# Antibody Fv variants against a Zixibacteria cupin

The target is a Cupin 2 conserved barrel domain-containing protein from unclassified candidate division Zixibacteria.

Target sequence: MKLKKEEIPVALKLPVATFRVSEWDDMAVAYVKLAAGADATPLLEGLQGDKCQCPHWGYMLEGAIHVRYSNGDEEVCKAGEMFYWPAGHTVWVKEDTAFVEFSPKKELKKVYDHIGNKVASVS

Starting Fv, numbered sequentially along each chain: VH: QVQLVQSGGGVVQPRRSLRLSCAASGFSVSNAIIHWVRQAPGKGLEWVAVILSIFSLNYYADSVKGRFTVSRDNSKNTLYLQMNSLRAEDTSVYYCAREGNYDIGYSDGQNLIDTWGQGTLVTVSS VL: QPVLTQPPSASGSPGQRVTISCSGSSSNIGRNSVNWYQQLPGTAPKLLIYSNNKRPSGVPDRFSGSKSGTSASLAISGLQSEDEAVYYCAAYAGELSAEVVFGGGTKLTVL

The predicted pose of the binder on its target:
Amino acid sequence: MKLKKEEIPVALKLPVATFRVSEWDDMAVAYVKLAAGADATPLLEGLQGDKCQCPHWGYMLEGAIHVRYSNGDEEVCKAGEMFYWPAGHTVWVKEDTAFVEFSPKKELKKVYDHIGNKVASVS
Amino acid sequence: QVQLVQSGGGVVQPRRSLRLSCAASGFSVSNAIIHWVRQAPGKGLEWVAVILSIFSLNYYADSVKGRFTVSRDNSKNTLYLQMNSLRAEDTSVYYCAREGNYDIGYSDGQNLIDTWGQGTLVTVSS
Amino acid sequence: QPVLTQPPSASGSPGQRVTISCSGSSSNIGRNSVNWYQQLPGTAPKLLIYSNNKRPSGVPDRFSGSKSGTSASLAISGLQSEDEAVYYCAAYAGELSAEVVFGGGTKLTVL
């Protein structure tokens, strides 16, 4: 089973971010593009520790992403690197960035629902 | 209930300035994504600008860059479009519009404009 | 010049089905969902269809939307006189764009 990037449905779209996600069994497979200036930190406010609690496994395609963990450690993941972001992380980019990530679908949905409620404010 | 109530339009001479207001209710402008869209008489819809309040990021159509500025006042829950150096081709009904998502989920959710203000006519003439 | 292409007009008799097309590109409709807006004379646009084929509360199920490749379609079945309006399709301009692009609008006349 395979999909081209353009065939993956858009699950979450913000003006500075596009999350294309397909559900294969219990996993979400995502192709993510972020514009320079995108920052997850204000979107994650209200979750445990104000951080994403969904673990991500992935691979950087373009650009670089800054990561901060709950323990205060920070790192930068660059194009060509595989990554693992355990529960308790936030991310931001200073340049246009693209990556693929694999996550448990139920935990990812909780994060996307929170982000959507944060920006939509309609209940 | 989400609402956008607009004011501040009118007739103005070329090269002058005008500020449009967009008062929000039913949501906080501090987290909102608000577009400005205009419609020239007898014409279609044209995107003008957006404020991504939560990120403090603003974007503009090429036709208005350097002349128009979007802003907000959180204490009044109000957004503004400051229009400087106005030209005849800026004559339009101006709408503020909220980007929302009725069905957020990673199988079919996507944010786009869901709520429009009533529109404010700006006429630029000598 | 509108970025998305719609026919400038469409017409039908009461009770008939009308389809309005919207043609875009791989950068907009090909990568993003399509919304449809109804604009009655002298009023602001109103959301009619979101996420390609979903109806907000209060929109009758005789309105339906679809998307295939770089094109989208709005169908109105059981046409009624109050459906006489201008219909616009819209999508984001690209994957990392904050710009919304619109079709030129289709004026629907009920005969």

All structures and effects on binding are computed predictions rather than measurements.

## 1. VH I54Y/Y59I/Y106L

Against the starting parent, VH I54Y/Y59I/Y106L is predicted to be about equivalent and is not kept. The Fv adopts a different pose. VH 54 moves from target P42, L43 and K118 to A11 and V21, and VH 59 from target V16 to A120 and S123. VH 106 leaves a broad site around target V21 and Y112 and only grazes K33 and D96. The rearrangement obscures each replacement's contribution.

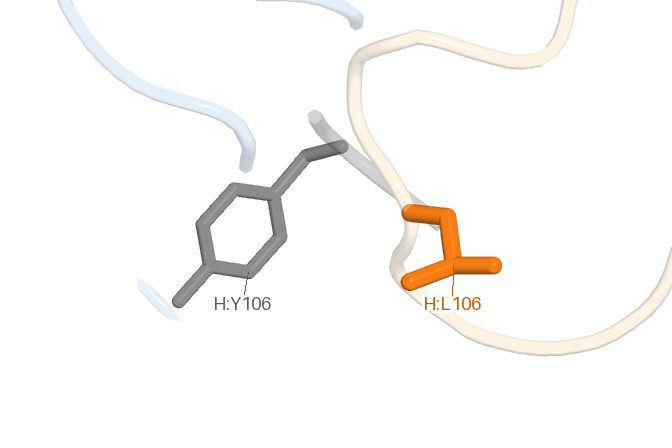
VH Y106L with the parent overlaid on the variant's pose, old side chain gray and new orange; target residues, blue elsewhere, are too distant to be drawn. In every panel, a dashed line is a polar contact in that particular model; the description keeps to bonds found in a majority of the models.

## 2. VH G100S and VL R31K/E95L

Built from the parent, the variant with VH G100S and VL R31K/E95L is predicted to be a far weaker binder. It cannot be placed reliably on the target. In the parent, VH G100 lies at the margin of target A120, VL R31 pairs with target E6, and VL E95 forms salt bridges with target K5, R20 and K33. Removing the carboxylate from this basic cluster is a plausible cause, although no variant isolates it.

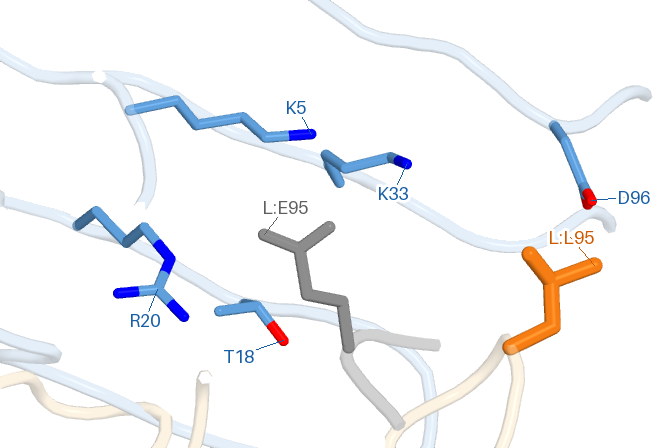
VL E95L overlaid on the parent's pose, with target K5, T18, R20, K33 and D96.

## 3. VH L52I

VH L52I is predicted to stabilize binding, and the variant becomes the parent. This CDR-H2 position rests against target P15 before and after. The β-branched isomer may fit the proline ring better, but the contacts do not explain the gain.

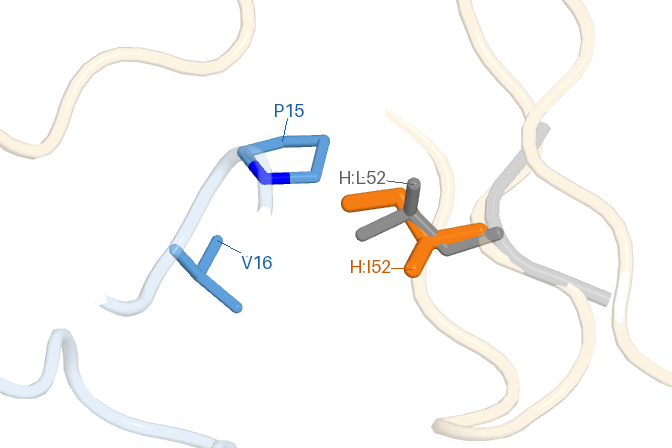
VH L52I with target P15 and V16.

## 4. VH Y106F

VH Y106F leaves predicted affinity about as it is and is not retained. The CDR-H3 tyrosine hydrogen-bonds to target E23 and the K105 backbone. Phenylalanine gives up these bonds and the contact with target A11, keeps V21, E23 and Y112, and adds nonpolar contact with A28, K105, L108 and K109. The hydroxyl thus appears dispensable.

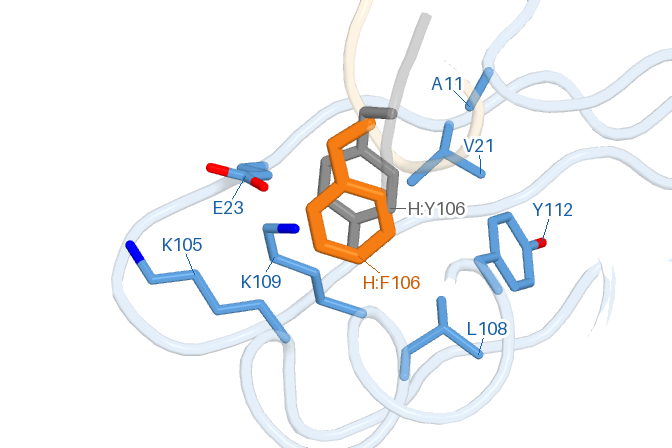
VH Y106F with target A11, V21, E23, K105, L108, K109 and Y112.

## 5. VH F55L

Placed in the parent, VH F55L shifts predicted binding favorably and is carried forward. In CDR-H2, phenylalanine touches target L14, V16, D39 and L43, whereas leucine keeps only L43. Elsewhere, VH I54 gains target K118 and VL R31 a salt bridge with target E6, while VH L57 and E99 lose target G37 and P15, respectively. The smaller hydrophobic side chain may let the loop settle better despite touching less.

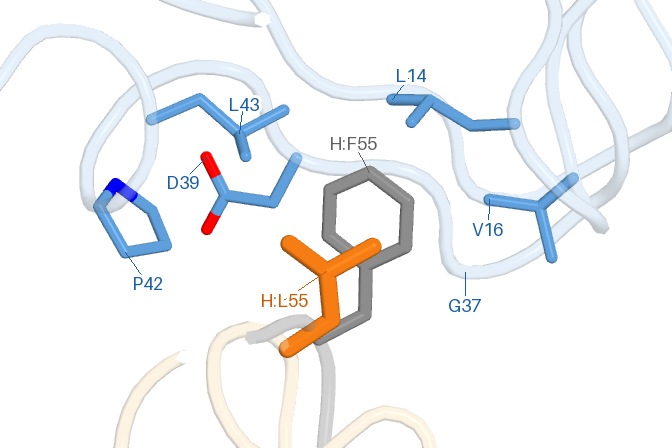
VH F55L with target L14, V16, G37, D39, P42 and L43.

## 6. VL R31V

With VL R31V, the Fv should bind about as tightly as the parent, which stays in place. Valine in CDR-L1 removes both the salt bridge with target E6 and an unfavorable approach to target K5, and these effects may cancel. The backbone hydrogen bond to target R20 persists.

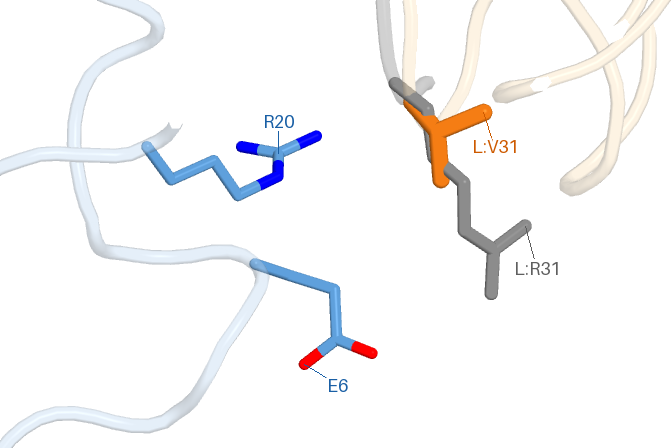
VL R31V with target E6 and R20.

## 7. VL R31S

Relative to the parent, VL R31S is predicted to be equivalent and is set aside. Serine also drops the charge interactions with target K5 and E6 while preserving the backbone bond to R20. Tolerance of both nonpolar and polar replacements suggests that the main chain matters most here.

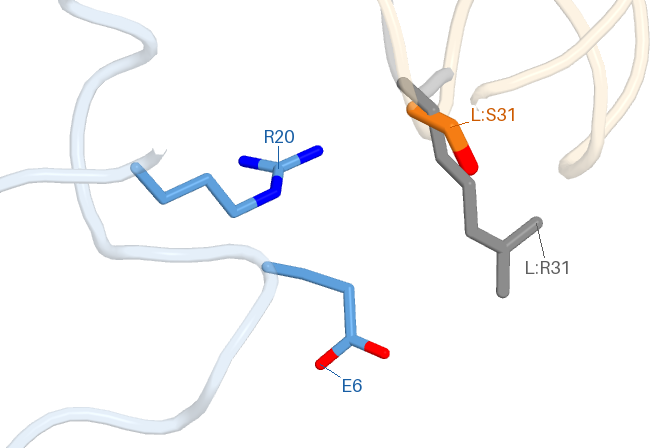
VL R31S with target E6 and R20.

## 8. VH I52L/N101F/N111I

The VH I52L/N101F/N111I variant is predicted to be neither stronger nor weaker, so the parent stands. VH L52 touches target P15 and V16. In CDR-H3, VH 101 exchanges target A120 for L12, L14, G116 and V119, while VH 111 makes no lasting contact in either form. VH N31, VL S97 and VL A98 also gain contacts. Undoing VH L52I could mask a benefit from the new ring, but the effects cannot be separated.

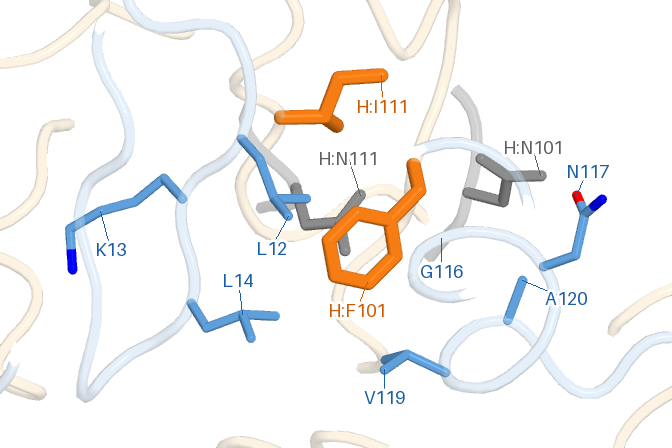
VH N101F/N111I with target L12, K13, L14, G116, N117, V119 and A120.

## 9. VL Y92L

VL Y92L is predicted to destabilize binding and is discarded. The CDR-L3 tyrosine lies against target K13 and P15, whereas leucine only brushes K13. VL R31 also loses its salt bridge with target E6. A flat ring probably covers the lysine chain and proline better than a shorter, branched group does.

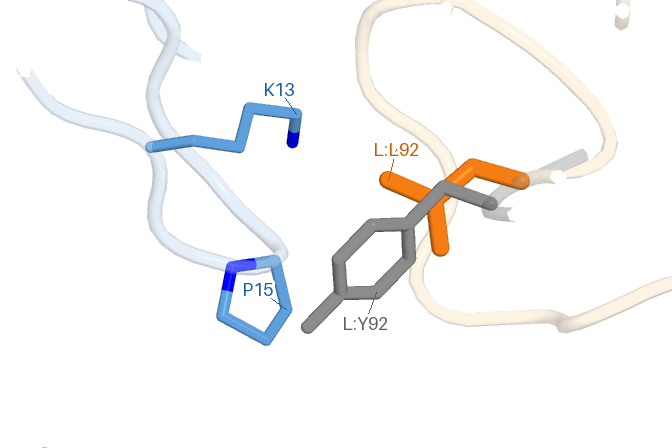
VL Y92L with target K13 and P15.

## 10. VH D103F/Y106F and VL R31S

Combining VH D103F/Y106F with VL R31S improves predicted affinity, and this variant becomes the parent. VH D103 has no stable contact, whereas phenylalanine meets target A11, K109, Y112 and D113. VH F106 trades backbone hydrogen bonds with target K105 and K109 for wider nonpolar contact, adding A11 and L108. VL S31 keeps its backbone bond to target R20, and VH N31 gains a hydrogen bond to the target K118 backbone.

VH Y106F and VL R31S were each neutral alone, which points to VH D103F, though it is untested singly and the replacements may cooperate. Its ring can bury helix surface that a charged aspartate suits poorly.

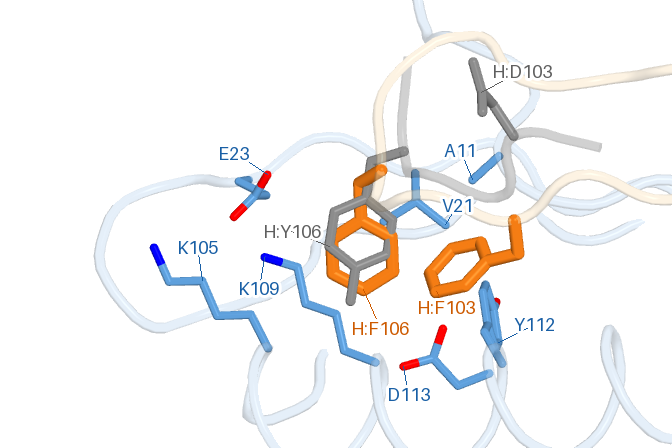
VH D103F/Y106F with target A11, V21, E23, K105, K109, Y112 and D113.

## 11. VH L55K

Introduced into the parent, VH L55K shifts predicted binding sharply for the worse and is dropped. Leucine sits against target P42 and L43, while the lysine variant yields no dependable complex. This nonpolar patch accommodates phenylalanine and favors leucine, so the cost of burying a charge is a likely explanation.

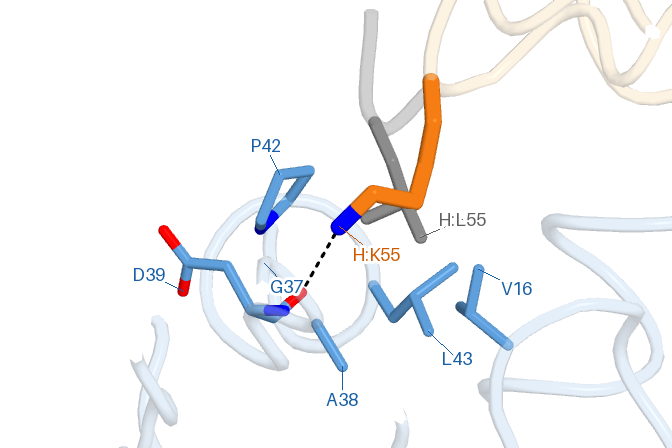
VH L55K with target V16, G37, A38, D39, P42 and L43.

## 12. VL Y92V

The Fv with VL Y92V should bind less tightly than the parent and is not kept. Valine loses target P15 and scarcely reaches K13. A new main-chain hydrogen bond between VH G109 and target A11 evidently does not compensate. As with leucine, the missing ring is the probable cause.

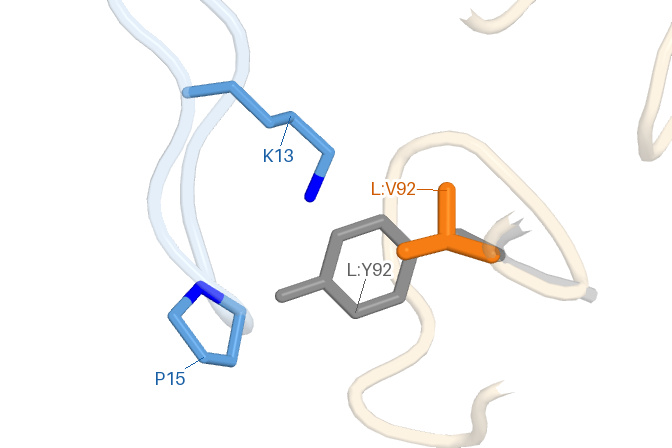
VL Y92V with target K13 and P15.

## 13. VH I54S

Compared with the parent, VH I54S is predicted to be much worse and is rejected. In CDR-H2, isoleucine spans target P42, L43, K118 and V119, while serine retains only marginal contact with P42 and L43. VH N31 still touches target K118 but loses its hydrogen bond. Serine is probably too small and polar to fill this largely hydrophobic site.

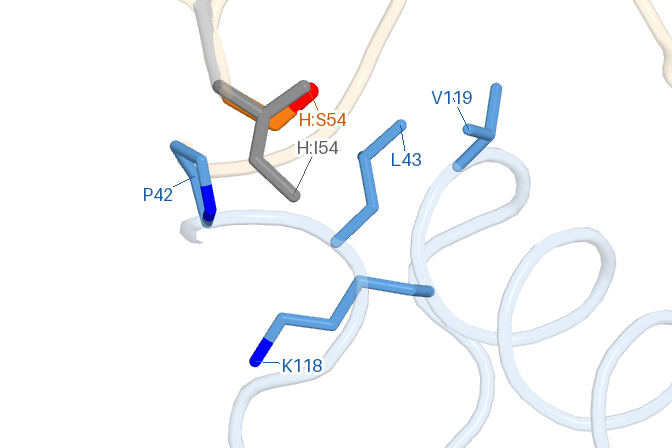
VH I54S with target P42, L43, K118 and V119.

## 14. VH F103L

The VH F103L variant is predicted to be the weaker binder, and the parent is retained. Leucine leaves target A11, K109 and Y112 and only skims D113, G116 and N117. The bond from VH N31 to target K118 also disappears. Hydrophobicity alone seems insufficient here without the reach and flat face of phenylalanine.

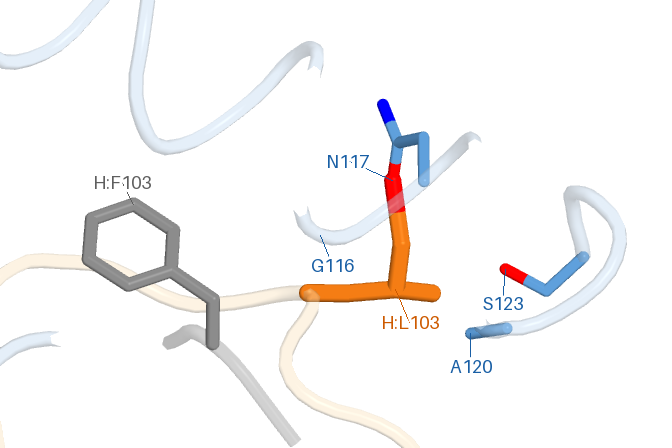
VH F103L with the parent overlaid on the variant's pose, showing target G116, N117, A120 and S123.

## 15. VH F103H/F106V and VL Y92F

Together, VH F103H/F106V and VL Y92F are predicted to destabilize binding strongly and are not adopted. VH H103 makes no persistent contact, VH V106 withdraws from the site around target V21 and Y112 to graze V10 and A11, and VL F92 keeps target K13 but not P15. VH N31, VH L55 and VL S31 lose contacts, while VH G109 and VL A98 gain others. Losing both CDR-H3 phenylalanines probably matters, but no single replacement can be blamed.

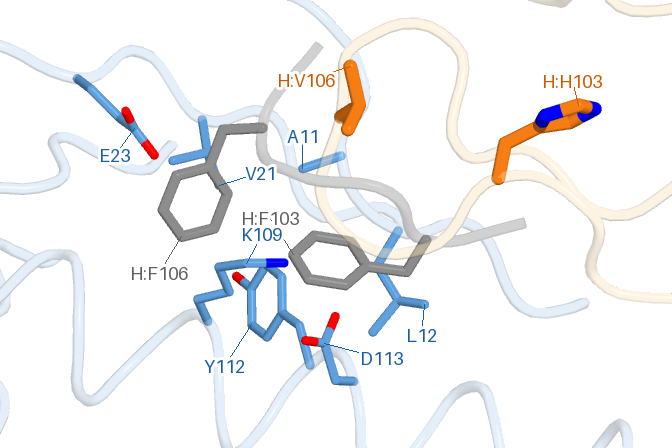
VH F103H/F106V with target A11, L12, V21, E23, K109, Y112 and D113.

## Final design and target preferences

The best design is variant 10, carrying VH L52I/F55L/D103F/Y106F and VL R31S. Its interface is modelled with confidence, and it is predicted to bind far better than the starting Fv.

Final sequence: VH: QVQLVQSGGGVVQPRRSLRLSCAASGFSVSNAIIHWVRQAPGKGLEWVAVIISILSLNYYADSVKGRFTVSRDNSKNTLYLQMNSLRAEDTSVYYCAREGNYFIGFSDGQNLIDTWGQGTLVTVSS VL: QPVLTQPPSASGSPGQRVTISCSGSSSNIGSNSVNWYQQLPGTAPKLLIYSNNKRPSGVPDRFSGSKSGTSASLAISGLQSEDEAVYYCAAYAGELSAEVVFGGGTKLTVL

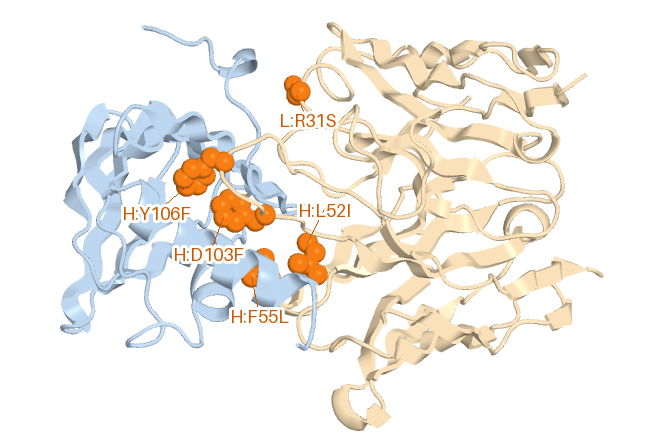
The final complex, with the target pale blue, the Fv pale orange and side chains differing from the start as orange spheres.

The predictions favor large aromatic side chains in CDR-H3: phenylalanine at VH 103 against target K109 and Y112, and phenylalanine or tyrosine at VH 106 between target V21 and that helix. In CDR-H2 they favor aliphatic residues, with isoleucine at VH 52 on target P15, and isoleucine at VH 54 and leucine at VH 55 on target P42 and L43. Tyrosine at VL 92 suits target K13 and P15. Glutamate at VL 95 complements target K5, R20 and K33, though its importance is inferred from a combined variant. VL 31 bonds through its backbone and accepts arginine, valine or serine.

The predictions disfavor a small polar residue at VH 54, a positive charge at VH 55, and aliphatic replacements for the rings at VH 103 and VL 92.